Scientist: The target is an ASCH domain-containing protein from Cylindrospermum stagnale, and the binder is a nanobody, numbered sequentially rather than by an antibody scheme.

Target: MTINLAKKKQIPDPLISGIKTVTRRNWSLKTYQIITSAYDKGKKQHQAWTNCTFVPGAIQMGTITLTHRPYLEQLEDMPEEDVYHEGNLWESKIEFIQMLNFPLDEELCVVRFNFNQNILDNN

Starting binder: QVQLQESGGGLVQAGDSLRLSCAASGRTFRINAMGWFRQAPGKEREFVAGIRWRDGTTHYADFVKGRFTISRDNVKNTVYLQMNSLKPEDTAVYYCAADVSAGGPSFGEYDTYWGQGTQVTVSS

Here is the predicted structure of the unmutated complex.
Amino acid sequence: MTINLAKKKQIPDPLISGIKTVTRRNWSLKTYQIITSAYDKGKKQHQAWTNCTFVPGAIQMGTITLTHRPYLEQLEDMPEEDVYHEGNLWESKIEFIQMLNFPLDEELCVVRFNFNQNILDNN
Amino acid sequence: QVQLQESGGGLVQAGDSLRLSCAASGRTFRINAMGWFRQAPGKEREFVAGIRWRDGTTHYADFVKGRFTISRDNVKNTVYLQMNSLKPEDTAVYYCAADVSAGGPSFGEYDTYWGQGTQVTVSS
């Protein structure tokens, strides 16, 4: 999604350039509890992949290190500055929300992170 | 959260066809890909076919050899597996899978949802 829009604007992938430091996920409560529990136990690093890993051809791009405990936030309550941190490909929060096409009252899991492009990643 | 419901499995004879369906439902979600896996007794779950949601690009395991076709209905958030020329070796539980991340990189297992499976049995 963000990579395709960056390609149209002829700019680097915001994930690789380091602009993108937050992502929003519509995870189940179970998944949310798993990742937050892991965070509380000190697991803050996760593998980052180019696409869905169950479809052949996925490539590990590097690692994501969480900078904050993941939390739930209604989409309506997203801070305006997160438009930049989501990748800086939109002019406004309204434009970003329209692209996501979720209800405004949907609670999304907010994951804040730094990305390390690790070409030598052993997995 | 996303829920996946498979249907269309059953008992058929070698050479027959079956069409599996998997409907994705839930309050809100963005599907990046859907696909099918299968698991025969005593074997590991294996990839069968997948489709990227944005552009419809398809991928198939080598053992399919043109016998199966994956397709989708974007409006119904439904993926289909048309299975032709079925063989006894195709006997397995077939599972639907969906990746529903909202963009950015994939976290792998955290972004994958699974159905409960539908049994396909192919007799000689």
């Amino acid at each position: 999604m963000t990579i395709n829009l960056a390609k149209k604007k002829q700019i680097p992938d915001p994930l690789i350039s380091g602009i993108k430091t937050v992502t929003r996920r519509n995870w189940s409560l179970k998944t949310y509890q798993i990742i937050t529990s892991a965070y509380d136990k000190g697991k803050k690093q996760h593998q980052a992949w180019t696409n869905c890993t169950f479809v052949p051809g996925a490539i590990q791009m590097g690692t994501i290190t969480l900078t904050h405990r993941p939390y739930l936030e209604q989409l309506e309550d997203m801070p305006e500055e997160d438009v930049y941190h989501e990748g800086n490909l939109w002019e406004s929060k309204i434009e970003f929300i329209q692209m996501l096409n979720f209800p405004l009252d949907e609670e999304l899991c907010v994951v804040r992170f730094n990305f390390n492009q690790n070409i030598l990643d052993n997995n | 959260q996303v829920q996946l419901q498979e249907s269309g499995g059953g008992l058929v004879q070698a050479g027959d066809s079956l069409r599996l369906s998997c409907a994705a439902s839930g309050r809100t979600f963005r599907i990046n890909a859907m696909g099918w896996f299968r698991q025969a007794p005593g074997k590991e779950r294996e990839f069968v076919a997948g489709i990227r949601w944005r552009d419809g690009t398809t991928h198939y395991a080598d053992f399919v050899k043109g016998r199966f076709t994956i397709s989708r209905d974007n409006v119904k958030n439904t993926v289909y597996l048309q299975m032709n020329s079925l063989k006894p070796e195709d006997t397995a539980v077939y599972y639907c899978a969906a990746d529903v991340s909202a963009g950015g990189p994939s976290f792998g297992e955290y972004d994958t949802y699974w159905g409960q499976g539908t049994q396909v049995t192919v007799s000689s």

What is the site like?

Colleague: The binder's CDR3 loop lies across target R25, W27 and W49, reaching hydrophobic residues such as L15 and I64. Target F54 meets both CDR3 and the framework. All structures and outcomes here are computed, so experiments might show something different.

Scientist: For the first trial, rate A97→T with S101→D as a change to binding.

Colleague: Harmful, the predictions suggest. In CDR3, A97 rests against target F54 and S101 against target R25. The variant has no reliable placement. Threonine may crowd the ring, or aspartate may fit poorly despite arginine's opposite charge, but the effects can't be separated.

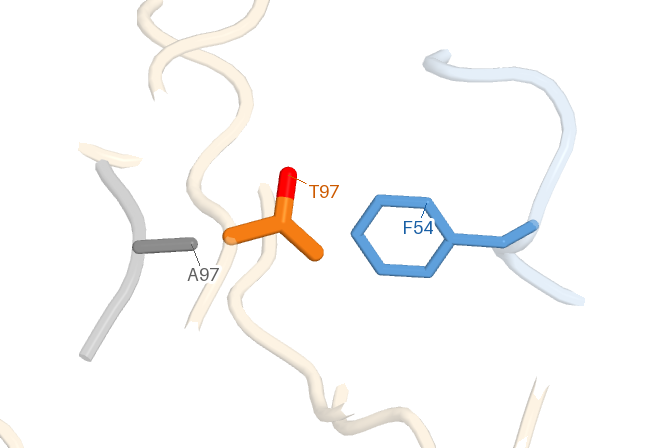
A97→T beside target F54, with the old side chain gray, the new one orange and the target blue. Throughout, dashed lines are the polar contacts of just the one model drawn; only those that persist from model to model count as bonds in the text.

Scientist: Would a variant with R30→V and F107→D bind better or worse than the running best?

Colleague: Far worse, as modelled, with no dependable pose. CDR1's R30 touches target M1, while CDR3's F107 nestles among target R25, W27, H46 and I64. Putting a charge in that ring's place is probably costly.

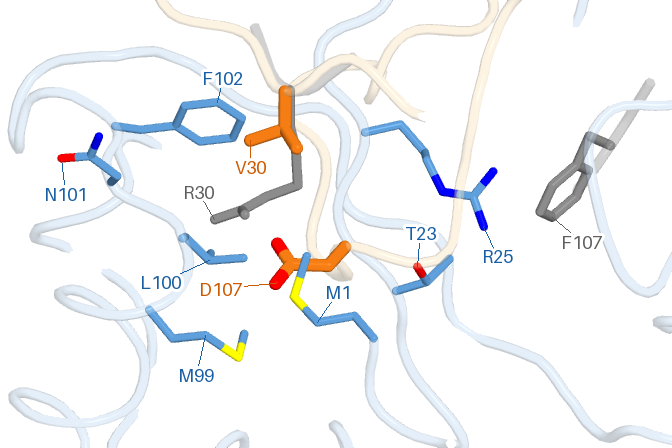
F107→D and R30→V overlaid on the earlier pose, near target M1, R25 and F102.

Scientist: Do R54→I, F107→Y and D111→R reduce affinity?

Colleague: Yes, predicted affinity falls sharply. CDR2's R54 hydrogen-bonds to target N4, and CDR3's D111 forms a salt bridge with target R25 and a hydrogen bond to W27. The new contacts are uncertain, but arginine could repel R25, isoleucine's side chain cannot hydrogen-bond, and tyrosine's hydroxyl needs room.

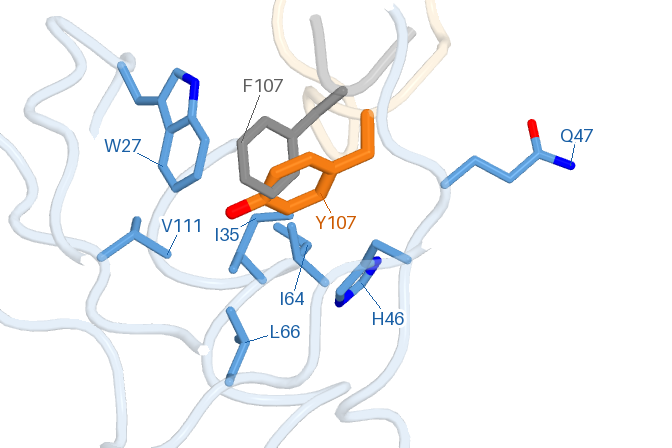
F107→Y among target W27, H46 and I64.

Scientist: Tell me whether R30→G with D111→E affects binding.

Colleague: It seems to: computed binding weakens greatly, leaving no clear pose. Glutamate keeps the charge, so its extra length may spoil the bonds to target R25 and W27. However, glycine also removes the side chain touching target M1.

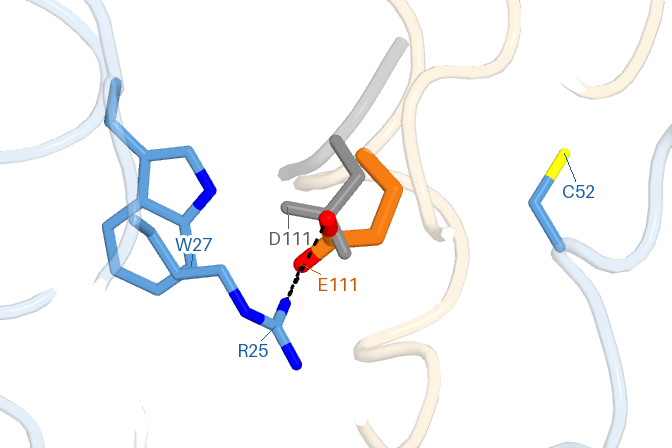
D111→E beside target R25, W27 and C52.

Scientist: If a variant with R27→N, A98→V and D111→H were made, would it lose grip?

Colleague: Yes, its grip is expected to loosen greatly. Binder R27, in CDR1, only grazes target E106, as CDR3's A98 does target F54. No convincing pose emerges, but losing the charge that pairs with target R25 is a plausible cause.

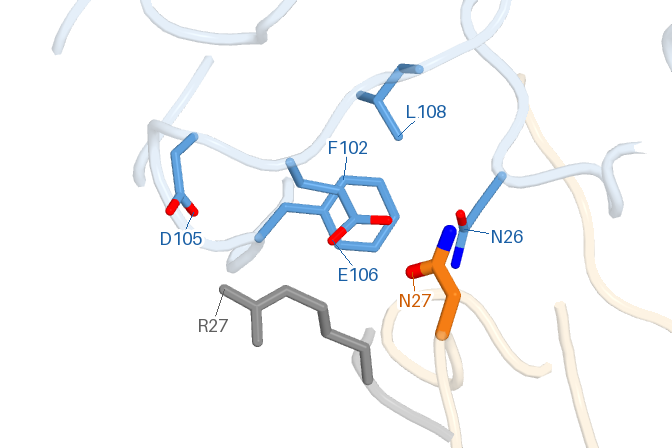
R27→N overlaid on the earlier pose, near target N26, F102 and E106.

Scientist: Do F29→Y and T112→A compromise recognition?

Colleague: No, predicted recognition is about the same, so the start remains the running best. CDR1's F29 brushes target N26 and F102, while tyrosine finds no lasting contact. In CDR3, alanine only skims target F54, where threonine packed. Gains elsewhere, including a hydrogen bond from binder D99 to target N51, may offset lost packing on target M1, S28 and P56.

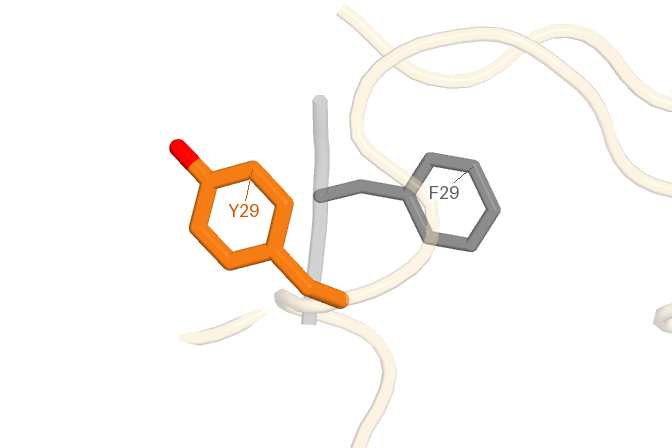
F29→Y, with the old binder overlaid on the new pose.

Scientist: How would you rate F29→W with D99→Y?

Colleague: Very harmful to predicted binding. CDR3's D99 fits against target C52 and F54, where tyrosine may be too bulky. Tryptophan enlarges binder position 29 too, and without a trustworthy pose either could be responsible.

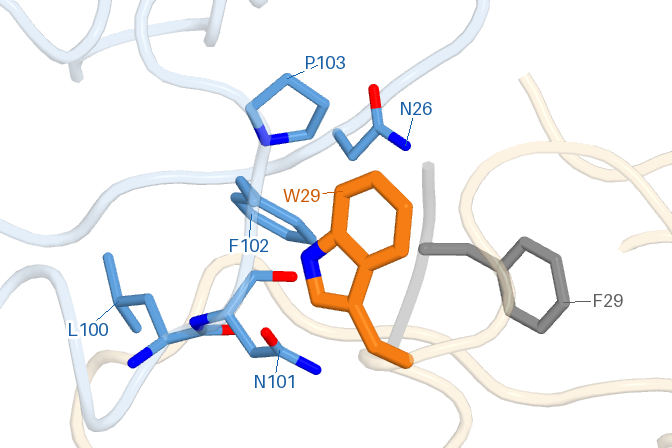
F29→W overlaid on the earlier pose, near target N26, L100 and F102.

Scientist: Would R30→S with G35→L bind better or worse than the running best?

Colleague: Worse, by prediction, and its placement is unclear. Serine shortens the side chain reaching target M1. CDR1's G35 lies just within reach of target F54, so leucine might take space that ring needs.

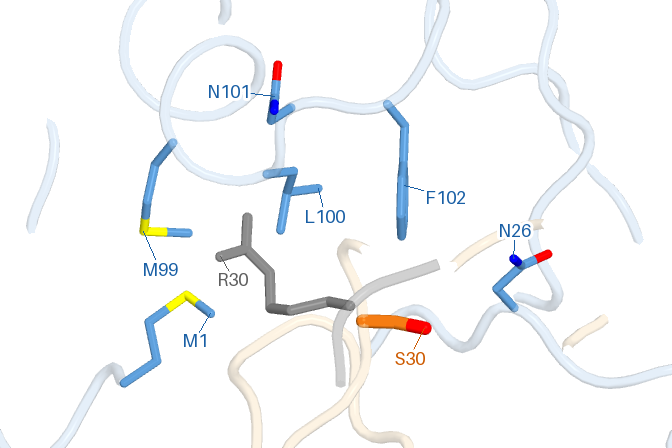
R30→S overlaid on the earlier pose, near target M1, N26 and L100.

Scientist: Do P105→G and D111→E lower affinity?

Colleague: Yes, modelled affinity drops steeply, with no settled pose. CDR3's P105 contacts target L15, A48 and I64, and its backbone bonds to target R25. Glycine removes that hydrophobic side chain and adds flexibility. Every trial replacing binder D111 fares badly, though none changes it alone.

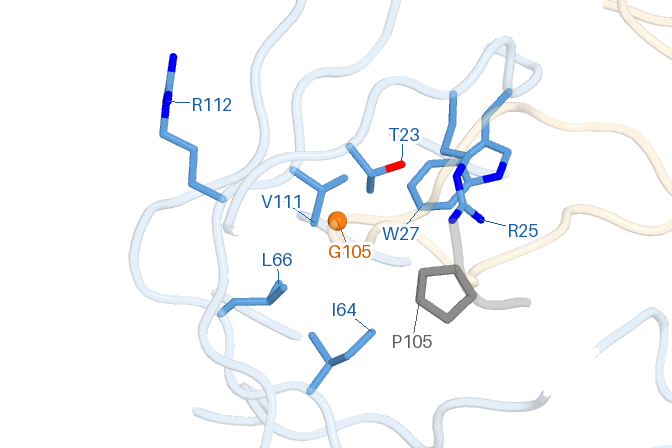
P105→G overlaid on the earlier pose, near target R25, W27 and I64.

Scientist: Tell me whether S106→N with Y113→W changes binding.

Colleague: It seems to: predicted binding improves, and both CDR3 substitutions enter the running best. Asparagine keeps serine's backbone hydrogen bond with target W49 and adds packing against W49 and N51. Tryptophan trades tyrosine's hydrogen bond to the target N26 backbone for contact with W27 and S28. The broader packing may outweigh contacts lost at target M1 and P56.

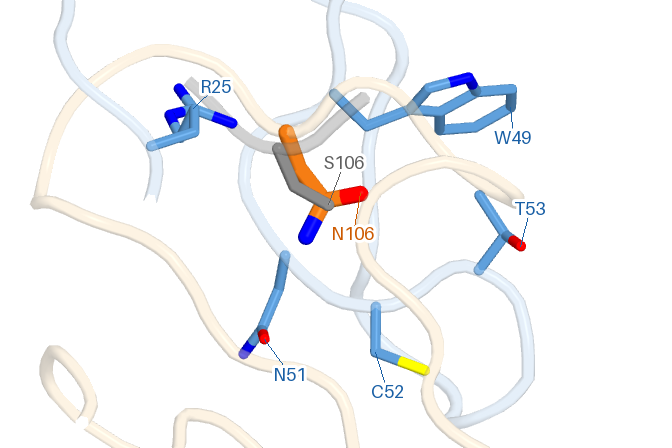
S106→N beside target W49, N51 and C52.

Scientist: With V100→T and Y110→W, would the binder lose grip?

Colleague: Yes, its modelled grip loosens. In CDR3, V100 grazes target N26, while threonine holds no steady contact. Binder Y110 lies against target W27, T31, I35 and H46. Tryptophan keeps the backbone bond to W27 but loses T31, perhaps fitting less well, although binder A102 gains a backbone bond to target M1.

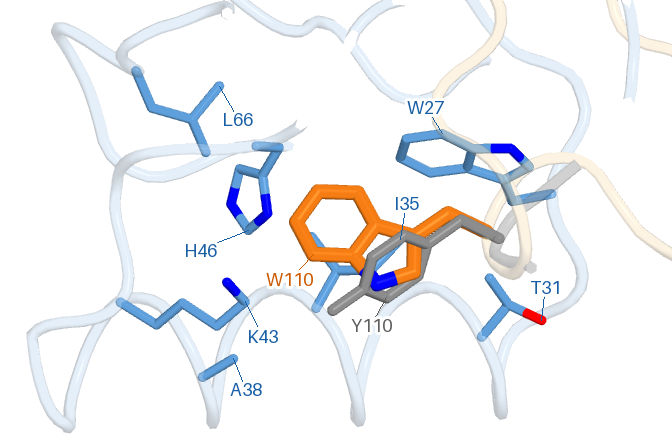
Y110→W among target W27, T31, I35 and H46.

Scientist: Do R52→H, G104→D and Y110→D compromise recognition?

Colleague: Yes, severely in the predictions, which give no reliable pose. CDR2's R52 lightly touches target N51, V55 and P56, and CDR3's G104 skims target K20, T23 and R25. Binder Y110 has the most to lose, since aspartate probably cannot replace its ring against target W27 and I35.

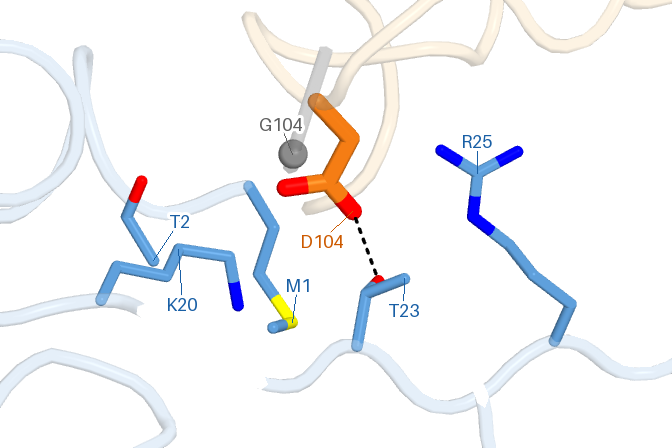
G104→D near target K20, T23 and R25.

Scientist: Rate F29→Y, I51→R and R54→Q together.

Colleague: Beneficial to predicted binding, and all three are carried forward. In the running best, binder F29 is already well packed, including against target L100 and F102. Tyrosine keeps those two, loses others, reaches target M1 and hydrogen-bonds to the R24 backbone. In CDR2, position 51 still only brushes target V55, and glutamine loses a faint contact with target N4. Nearby, binder R52 and T57 engage V55, so the benefit may be partly indirect.

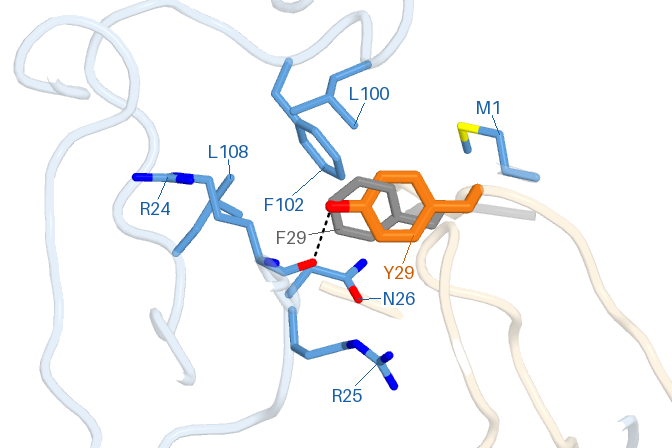
F29→Y among target M1, R24, L100 and F102.

Scientist: Would Y29→F with P105→I bind better or worse than that?

Colleague: Better, as computed, making it the running best. Phenylalanine gives up the hydrogen bond but again lies against target R24, R25 and N26. Isoleucine retains the backbone bond to target R25 and packing on L15 and I64, exchanging A48 for F113. A larger hydrophobic side chain may fill that patch better, though new hydrogen bonds from binder Q1, T28 and A102 could contribute.

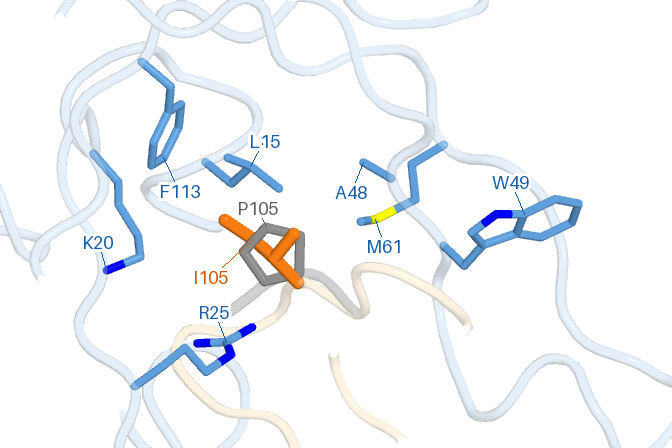
P105→I among target L15, R25, A48 and F113.

Scientist: Do H59→Y, G108→D and Y110→K reduce affinity?

Colleague: Yes, expected affinity decreases greatly. CDR2's position 59 shifts from target P56 to V55, and CDR3's position 108 remains marginal. Lysine still reaches target T31 and I35, but loses tyrosine's packing on W27 and H46 and the backbone bond to W27. That suggests the ring matters, although this trial doesn't isolate it.

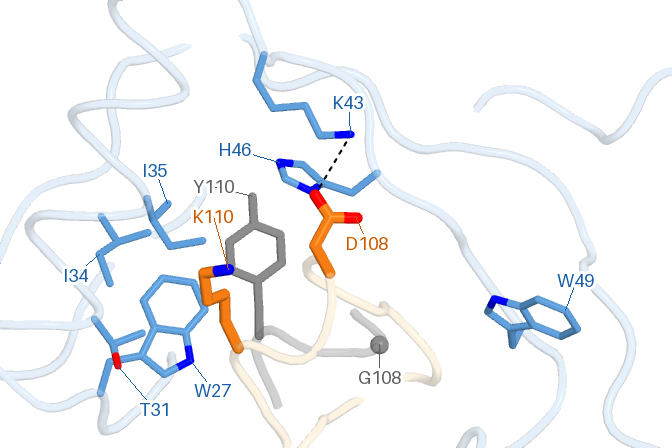
Y110→K and G108→D near target W27, T31, I35 and H46.

Scientist: Tell me whether R27→Y with G104→Y affects binding.

Colleague: It seems to: predicted binding is much weaker. Binder R27 now hydrogen-bonds with target N26 and the N101 backbone. Tyrosine keeps the packing on target F102 and P103 but loses both bonds, and those from binder Q1 and T28 also disappear. Where glycine made only glancing contact, binder Y104 packs against target I3, L15 and M61 and bonds to D13. Added contacts evidently don't guarantee improvement.

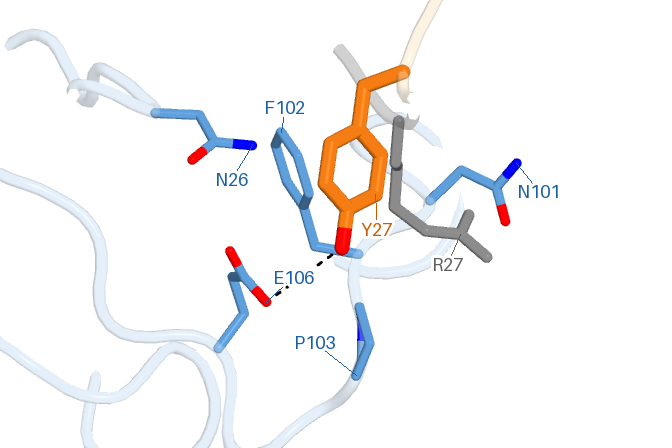
R27→Y beside target N26, N101, F102 and P103.

Scientist: Which design is best overall?

Colleague: The one carrying I51→R, R54→Q, P105→I, S106→N and Y113→W. It is predicted to bind far better than the start, with a confidently modelled interface.

Its sequence: QVQLQESGGGLVQAGDSLRLSCAASGRTFRINAMGWFRQAPGKEREFVAGRRWQDGTTHYADFVKGRFTISRDNVKNTVYLQMNSLKPEDTAVYYCAADVSAGGINFGEYDTWWGQGTQVTVSS

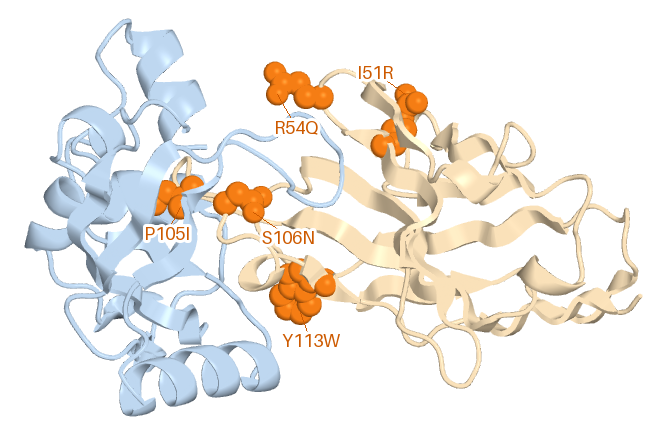
The whole final complex, with the target pale blue, the binder pale orange and side chains that differ from the start as orange spheres.

Scientist: So what does this target want from a binder?

Colleague: The predictions favor a CDR3 fitted closely around target R25 and W27, with aspartate at 111 for the salt bridge, phenylalanine at 107 and tyrosine at 110. They also favor hydrophobic isoleucine at 105, asparagine at 106 against target W49, and tryptophan at 113 against target W27. Beyond CDR3, binder R27 and R52 supply hydrogen bonds, and an aromatic ring at 29 covers target L100 and F102.

Because the substitutions come in groups, each preference is an inference. Still, the predictions argue against adding bulk at binder positions 35, 97 and 99 around target F54, putting charges in place of the rings at 107 and 110, or replacing D111, even with glutamate.